Interviewer: How does a small helical binder cover a surface where exposed hydrophobic side chains lie among both acids and bases? That is the problem posed by this site on an Imm63 family immunity protein from Leptospira wolffii.

The target sequence is: MKQEGAKRITIKTIEALVHKMGKTINAKTIDLPKFRYSGDFAFPYVEVNDKGLHYMIAERGEEIRRDTTNNLDDLLYIIFKDVAFNIAARYELANRIPDSDPRRQTFAMRKEILEKLNFNWGKKIQIELNKILSEYPFDDFAQKRGGLCNEYRKNGLSNAETWAKACEKYPLPKPSI

The starting minibinder is: MEELVEDAAELFEDNDVYFPDPEEAFTALIRFVAGLVDLDEDDYDDIMAAAKRAARRYMRRRR

Co-folded model of the target and the binder:
């Protein structure tokens, strides 16, 4: 990106760049953040001011999340982690595999999308996803457990009774403590 | 859709189910609801939006 004089990165430049990058990965408009103003409903938006570059989420006028950086690459990574997640999640919904943890598909796809945009982003997300899997291994029983929970609740069991019985039949991949 | 997602979130909260980030909470909520109803293409954007809101609300309570 060219700068004339000592000009700062502008929201207009960020918006144009995000749309250009989103096109290369076939992102829908709804997959991208808003720019300049909150759309509320916990939808992410990007703002630039004297304090830096911001990625924000607000609901009912209350700030839920604010990530602030002075580095454009850091901001774009934050933005496109969410974009890649949205694309992969939608793909998985349209291509569900019975009795398989959706993360088997979505983790691979999120890495591929980010890697296409920036090779180092592919490495960064892979480290983050591996850490998640070390603590939260693939859970191929989740859908069956959910269905059994629904049956128990219809039969009048409490949430605690429901969860305990469903987990007895369809155990979590690691013991809960 | 939003009611189904909120019912799932309540079940998880009542049982102290925790997630490391909003994406994991989202995935758990969507997987749970997808086990209850058939989703078609017209539902995807609505269920994703509902699950994202619920997941972010759920994570505000994390430790």
């Amino acid at each position: 990106m060219k700068q004339e004089g000592a000009k700062r990165i502008t929201i207009k430049t960020i918006e144009a760049l995000v749309h250009k990058m989103g096109k290369t990965i076939n992102a829908k408009t709804i997959d991208l953040p808003k720019f300049r103003y909150s759309g509320d409903f916990a939808f992410p938006y990007v703002e630039v001011n004297d304090k830096g570059l911001h990625y924000m989420i607000a609901e009912r006028g209350e700030e839920i999340r604010r990530d602030t950086t002075n580095n454009l690459d850091d901001l774009l990574y934050i933005i496109f982690k969410d974009v890649a997640f949205n694309i992969a999640a939608r793909y998985e919904l349209a291509n569900r595999i019975p009795d398989s943890d959706p993360r088997r598909q979505t983790f691979a796809m999120r890495k591929e999308i980010l890697e296409k945009l920036n090779f180092n982003w592919g490495k960064k997300i892979q480290i983050e996803l591996n850490k998640i899997l070390s603590e939260y291994p693939f859970d191929d029983f989740a859908q069956k457990r959910g269905g059994l929970c629904n049956e128990y609740r219809k039969n009048g069991l409490s949430n605690a009774e429901t969860w305990a019985k469903a987990c007895e039949k369809y155990p979590l991949p690691k013991p809960s403590i | 859709m939003e009611e189904l997602v909120e019912d799932a979130a309540e079940l998880f909260e009542d049982n102290d189910v925790y997630f490391p980030d909003p994406e994991e909470a989202f995935t758990a909520l969507i997987r749970f609801v997808a086990g209850l109803v058939d989703l078609d293409e017209d539902d995807y954007d609505d269920i994703m939006a509902a699950a994202k809101r619920a997941a972010r609300r759920y994570m505000r309570r994390r430790r």

Designer: It has to match shape and charge patch by patch. All the structures and outcomes we discuss are computed, and none comes from an assay.

Interviewer: Gly35, in the binder's second helix, just brushes target Gln143 and Gly147. What does Gly35→Arg do to affinity?

Designer: Predicted affinity decreases sharply, and the mutant cannot be placed reliably on the target. There is probably too little room for arginine, so glycine stays.

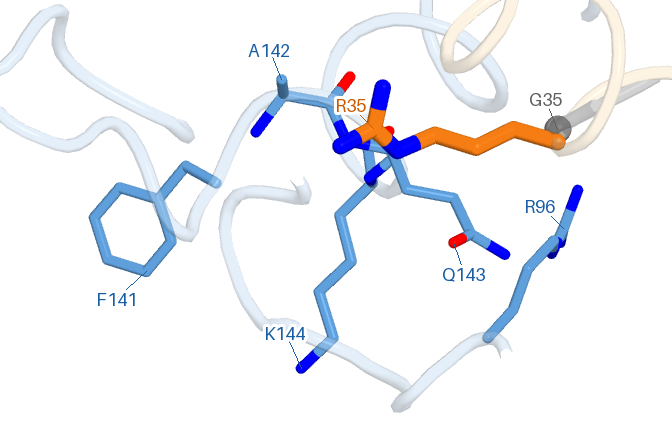
Gly35→Arg, overlaid on the earlier pose near target Arg96, Ala142 and Gln143, with the old residue gray, the new orange and the target blue. Each close-up shows one of several predicted models, with close polar atoms joined by dashes; only those that persist from model to model count as bonds in the text.

Interviewer: Binder Tyr44, in the third helix, lies against target Leu93 and Ala94 and hydrogen-bonds to the Leu93 backbone. Describe the change with Tyr44→Arg.

Designer: Predicted affinity holds steady. Arginine loses the hydrogen bond but keeps the packing, presumably through its hydrocarbon stem. Tyrosine is retained.

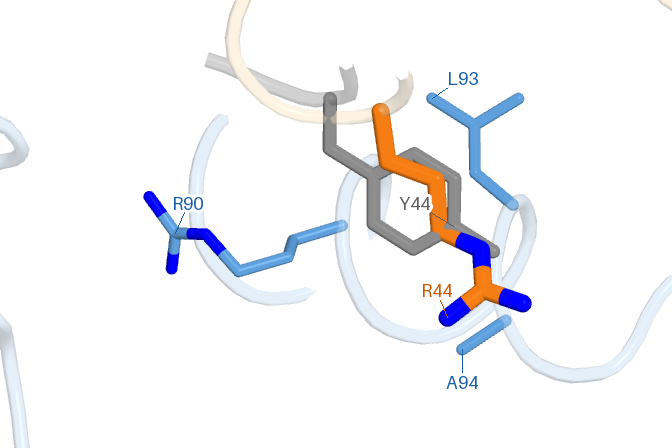
Tyr44→Arg beside target Arg90, Leu93 and Ala94.

Interviewer: Pro20, in a binder loop, touches target Ile132 and Tyr136. In what direction, if any, would Pro20→Ala move binding?

Designer: Upward, in the prediction. Alanine touches only Tyr136 here, while binder Tyr44 gains contact with target Arg90. Removing proline's ring may let the loop settle more comfortably. This becomes the best design so far.

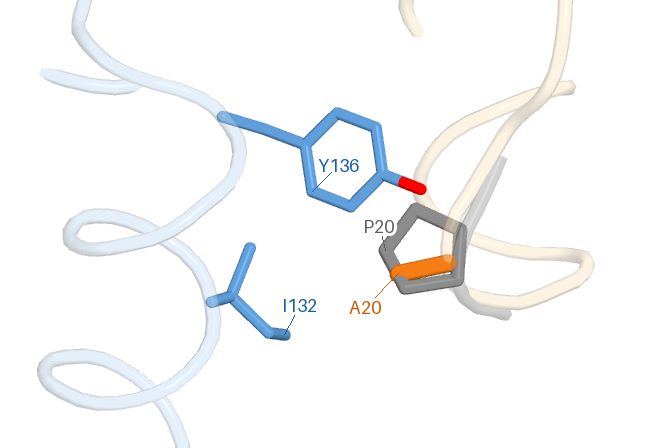
Pro20→Ala beside target Ile132 and Tyr136.

Interviewer: Phe12, in the binder's first helix, rests on target Trp163. Before I put Phe12→Trp on the order sheet, does it hurt binding?

Designer: Yes, predicted binding suffers badly, so phenylalanine stays. Tryptophan still meets Trp163, and binder Glu23 gains a salt bridge to target Arg110, so the contacts don't explain the loss. The larger ring may fit awkwardly.

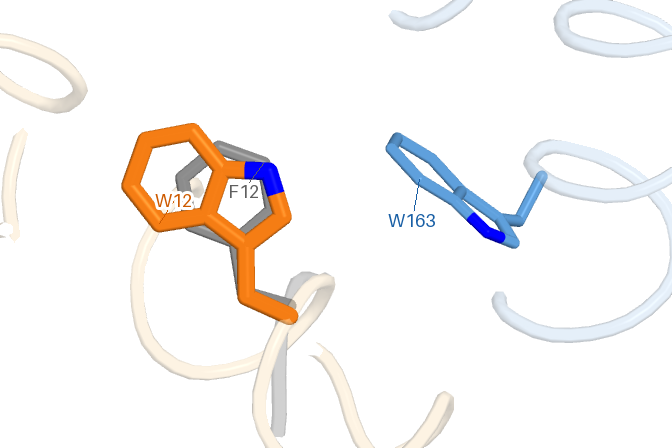
Phe12→Trp beside target Trp163.

Interviewer: Binder Glu23, in the second helix, touches target Phe85 and sits near the similarly charged Asp82. Is Glu23→Asp deleterious?

Designer: No, it is predicted to be advantageous. Aspartate keeps both neighbours and adds a salt bridge to target Arg110. The shorter chain may position its charge better. It joins Ala20 in the best design so far.

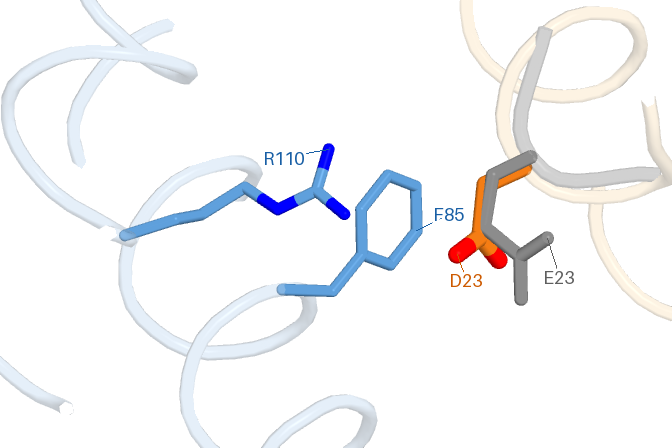
Glu23→Asp with target Phe85 and Arg110.

Interviewer: Binder Arg56, in the third helix, hydrogen-bonds to the backbone of target Ala42 and lies against Ile57 and Ile64. Evaluate Arg56→Lys.

Designer: Computed affinity decreases greatly. Lysine keeps Ala42 and Ile57 but loses Ile64. Binder Ala34 also loses its backbone hydrogen bond to target Arg96, and binder Asp45 leaves target Ile30. Arginine's broad, flat tip seems to matter beyond its charge, and it stays.

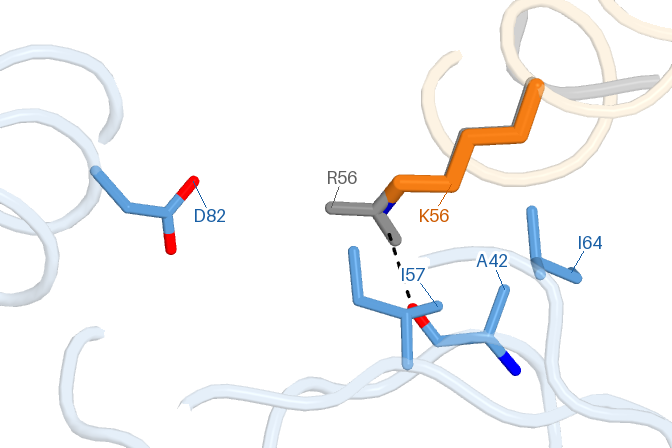
Arg56→Lys among target Ala42, Ile57, Ile64 and Asp82.

Interviewer: Binder Glu10, in the first helix, only grazes target Asn159. How does affinity change with Glu10→Leu?

Designer: Predicted affinity falls steeply, so glutamate remains. Leucine makes no lasting target contact, but losing so faint a touch hardly explains the drop.

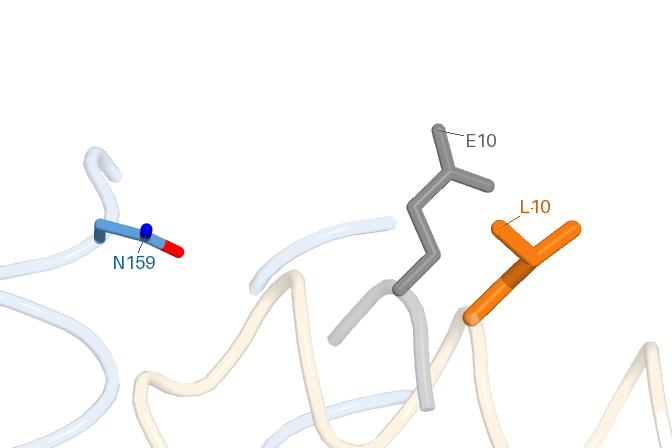
Glu10→Leu near target Asn159.

Interviewer: Binder Arg60, in the third helix, forms a salt bridge with target Glu59 and touches Ile64. Which way, if any, does Arg60→Val move binding?

Designer: Far downward, as modelled. Valine keeps Ile64 but cannot pair with an acid. Binder Arg53 takes over Glu59, apparently without making up the loss. Arg60 stays.

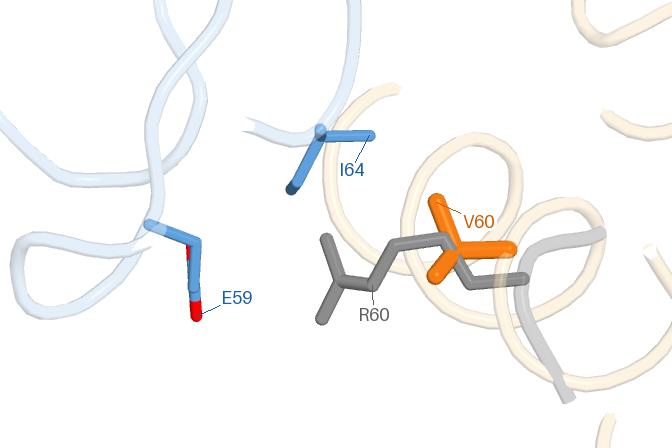
Arg60→Val with target Glu59 and Ile64.

Interviewer: Binder Phe32, in the second helix, covers target Gly146 and Cys149. Before I order Phe32→Leu, does it hurt?

Designer: Yes, predicted binding suffers greatly. Leucine scarcely reaches Gly146, and binder Asn15 loses its hydrogen bond to target Asn159. Glycine leaves a shallow patch on a helix, which a flat ring probably covers better. Phenylalanine is kept.

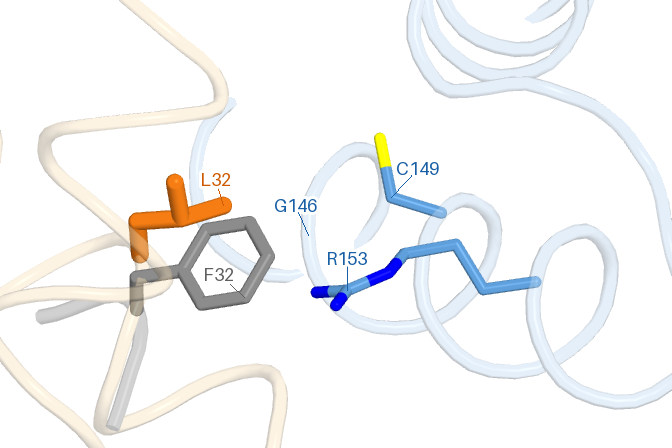
Phe32→Leu near target Gly146, Cys149 and Arg153.

Interviewer: Phe26, on that same binder helix, contacts target Phe85 and Ala89. Is Phe26→Gln deleterious?

Designer: No, the prediction finds it advantageous. Glutamine keeps Phe85, while binder Met48 picks up Ala89 and binder Glu24 reaches target Phe107. The backbone hydrogen bond to target Arg96 passes from binder Ala34 to Leu39. A slimmer, flexible side chain may let the helices reseat. This mutant is now the best design so far.

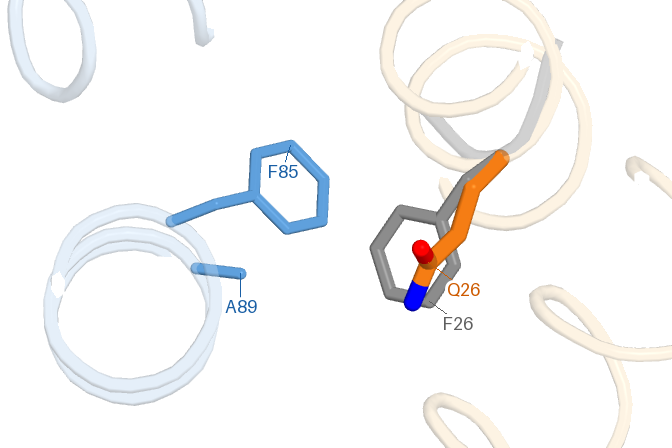
Phe26→Gln beside target Phe85 and Ala89.

Interviewer: Binder Asp45, in the third helix, pairs with target Lys28 and Arg90 and touches target Ile30. Evaluate Asp45→Glu.

Designer: There is no discernible effect on predicted affinity. Glutamate keeps only the Arg90 bridge, while binder Arg56 gains one to target Asp82, perhaps compensating. Aspartate stays.

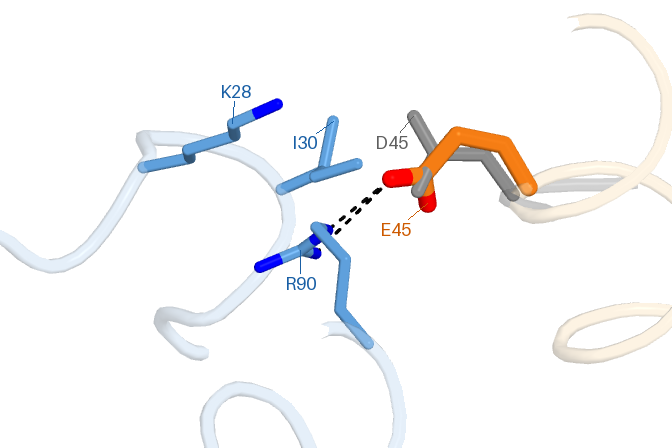
Asp45→Glu with target Lys28, Ile30 and Arg90.

Interviewer: Binder Tyr44 has its hydrogen bond to target Leu93 and its packing against Leu93 and Ala94. Describe the change with Tyr44→His.

Designer: Predicted affinity holds steady, and the mutation is not adopted. Like arginine, histidine preserves the packing without the hydrogen bond, suggesting that bond is dispensable.

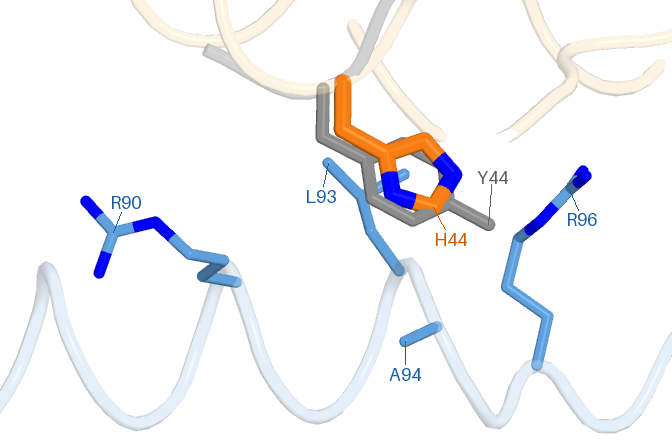
Tyr44→His among target Arg90, Leu93, Ala94 and Arg96.

Interviewer: Binder Asn15, in the first helix, hydrogen-bonds to the backbone of target Asn159 and touches Trp163. Where does Asn15→Tyr move binding, if anywhere?

Designer: Predicted binding stays put. Tyrosine gives up the hydrogen bond and spreads over target Cys149, Asn159, Thr162 and Trp163, while binder Leu11 shifts from that patch to target Asn150 and Arg153. It looks like an even trade, and asparagine remains.

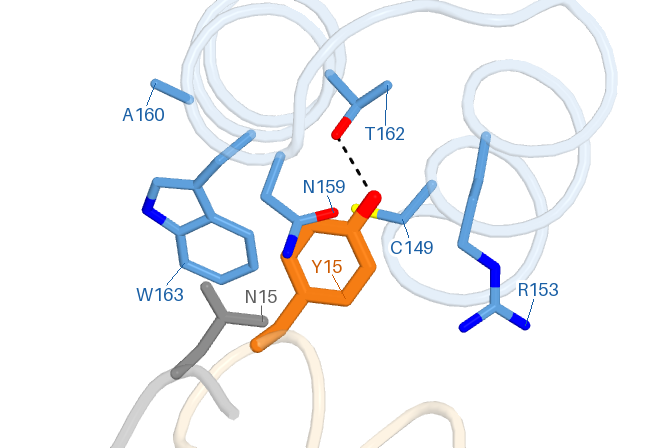
Asn15→Tyr near target Cys149, Asn159, Thr162 and Trp163.

Interviewer: Binder Lys52, in the third helix, makes a salt bridge with target Asp82 and a hydrogen bond to Asn86. Before Lys52→Ile goes on the order sheet, does it hurt?

Designer: Yes, expected binding suffers severely, and no dependable bound arrangement emerges. Isoleucine can supply neither interaction and probably leaves those polar groups without a partner. Lysine stays.

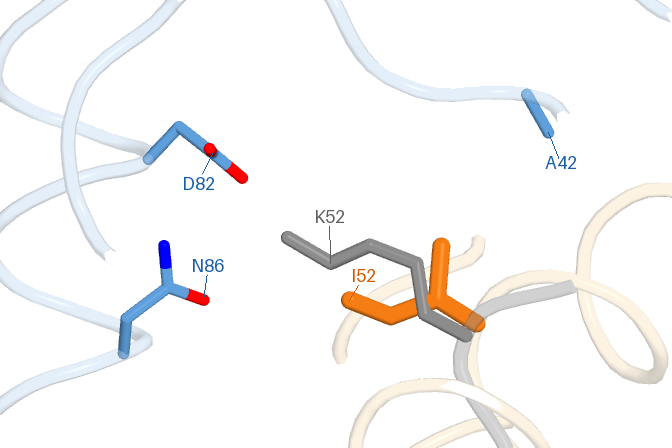
Lys52→Ile, overlaid on the earlier pose, with target Ala42, Asp82 and Asn86.

Interviewer: Its binder neighbour Ala51 has no persistent target contact. Is Ala51→Ser deleterious?

Designer: No, it is predicted to be neutral, probably because serine doesn't engage the target either. Alanine is retained.

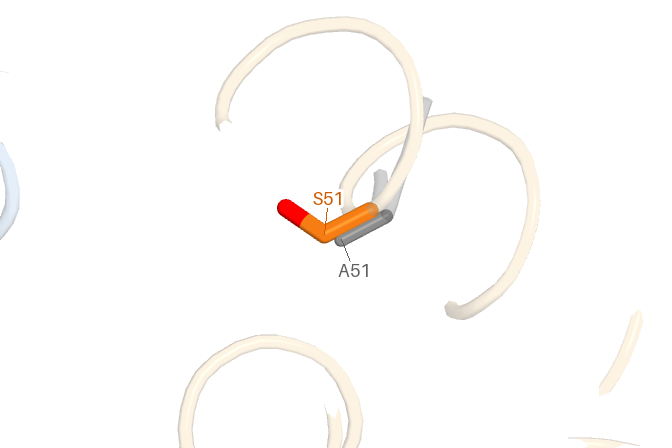
Ala51→Ser, with no target residue close enough to draw.

Interviewer: Return to binder Glu10 and its light touch on target Asn159. What is the effect of Glu10→Tyr?

Designer: Nothing discernible in predicted affinity, so glutamate stays. Tyrosine also just skims Asn159. Since it too removes the charge, charge loss alone cannot explain the leucine result.

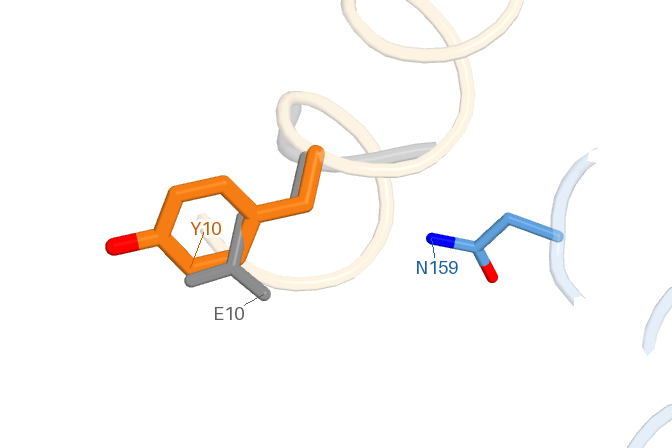
Glu10→Tyr near target Asn159.

Interviewer: Binder Leu36, in the second helix, leans on target Asn150. Describe the change with Leu36→Ala.

Designer: Predicted affinity holds steady. Alanine still reaches Asn150, so the extra bulk seems unnecessary. The mutation is not carried forward.

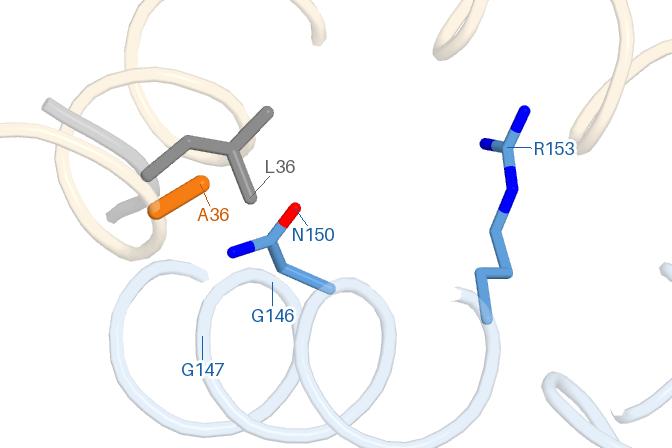
Leu36→Ala near target Gly146, Gly147, Asn150 and Arg153.

Interviewer: Which design comes out best overall?

Designer: The one carrying Pro20→Ala/Glu23→Asp/Phe26→Gln. Its predicted binding is far better than the starting design's, and its interface is modelled with confidence.

Its sequence is: MEELVEDAAELFEDNDVYFADPDEAQTALIRFVAGLVDLDEDDYDDIMAAAKRAARRYMRRRR

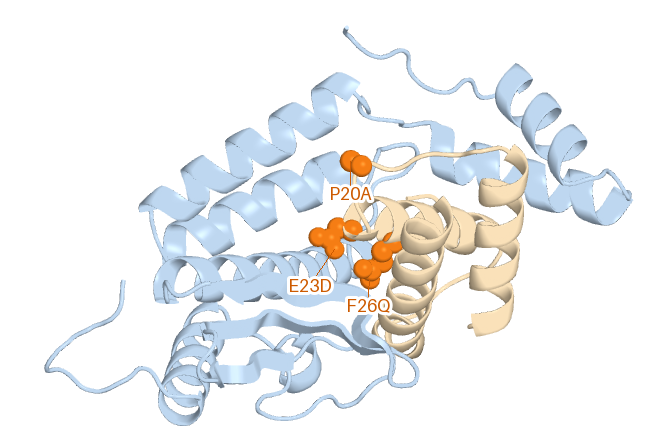
The whole final complex, with the target pale blue, the binder pale orange and the Pro20→Ala/Glu23→Asp/Phe26→Gln side chains as orange spheres.

Interviewer: So what does this target want from a binder?

Designer: The predictions favor phenylalanine at binder positions 12 and 32, against target Trp163 and the Gly146 and Cys149 patch. Along the third helix they favor long, basic side chains: Lys52 for target Asp82 and Asn86, Arg56 for the target Ala42 backbone and nearby isoleucines, and Arg60 for an acidic partner, which is target Glu62 in the final complex.

In the middle of the binder they favor alanine at loop position 20, a short acid at 23 facing target Arg110, and glutamine at 26 beside target Phe85. Binder positions 15, 36, 44, 45 and 51 tolerate the substitutions we've discussed, without gain.

They argue against arginine's bulk at 35, leucine at 10, and branched hydrophobic residues at 52 or 60. They also disfavor swaps that look conservative: tryptophan at 12, leucine at 32 and lysine at 56 all preserve the general chemistry, yet this surface appears to need the shape as well.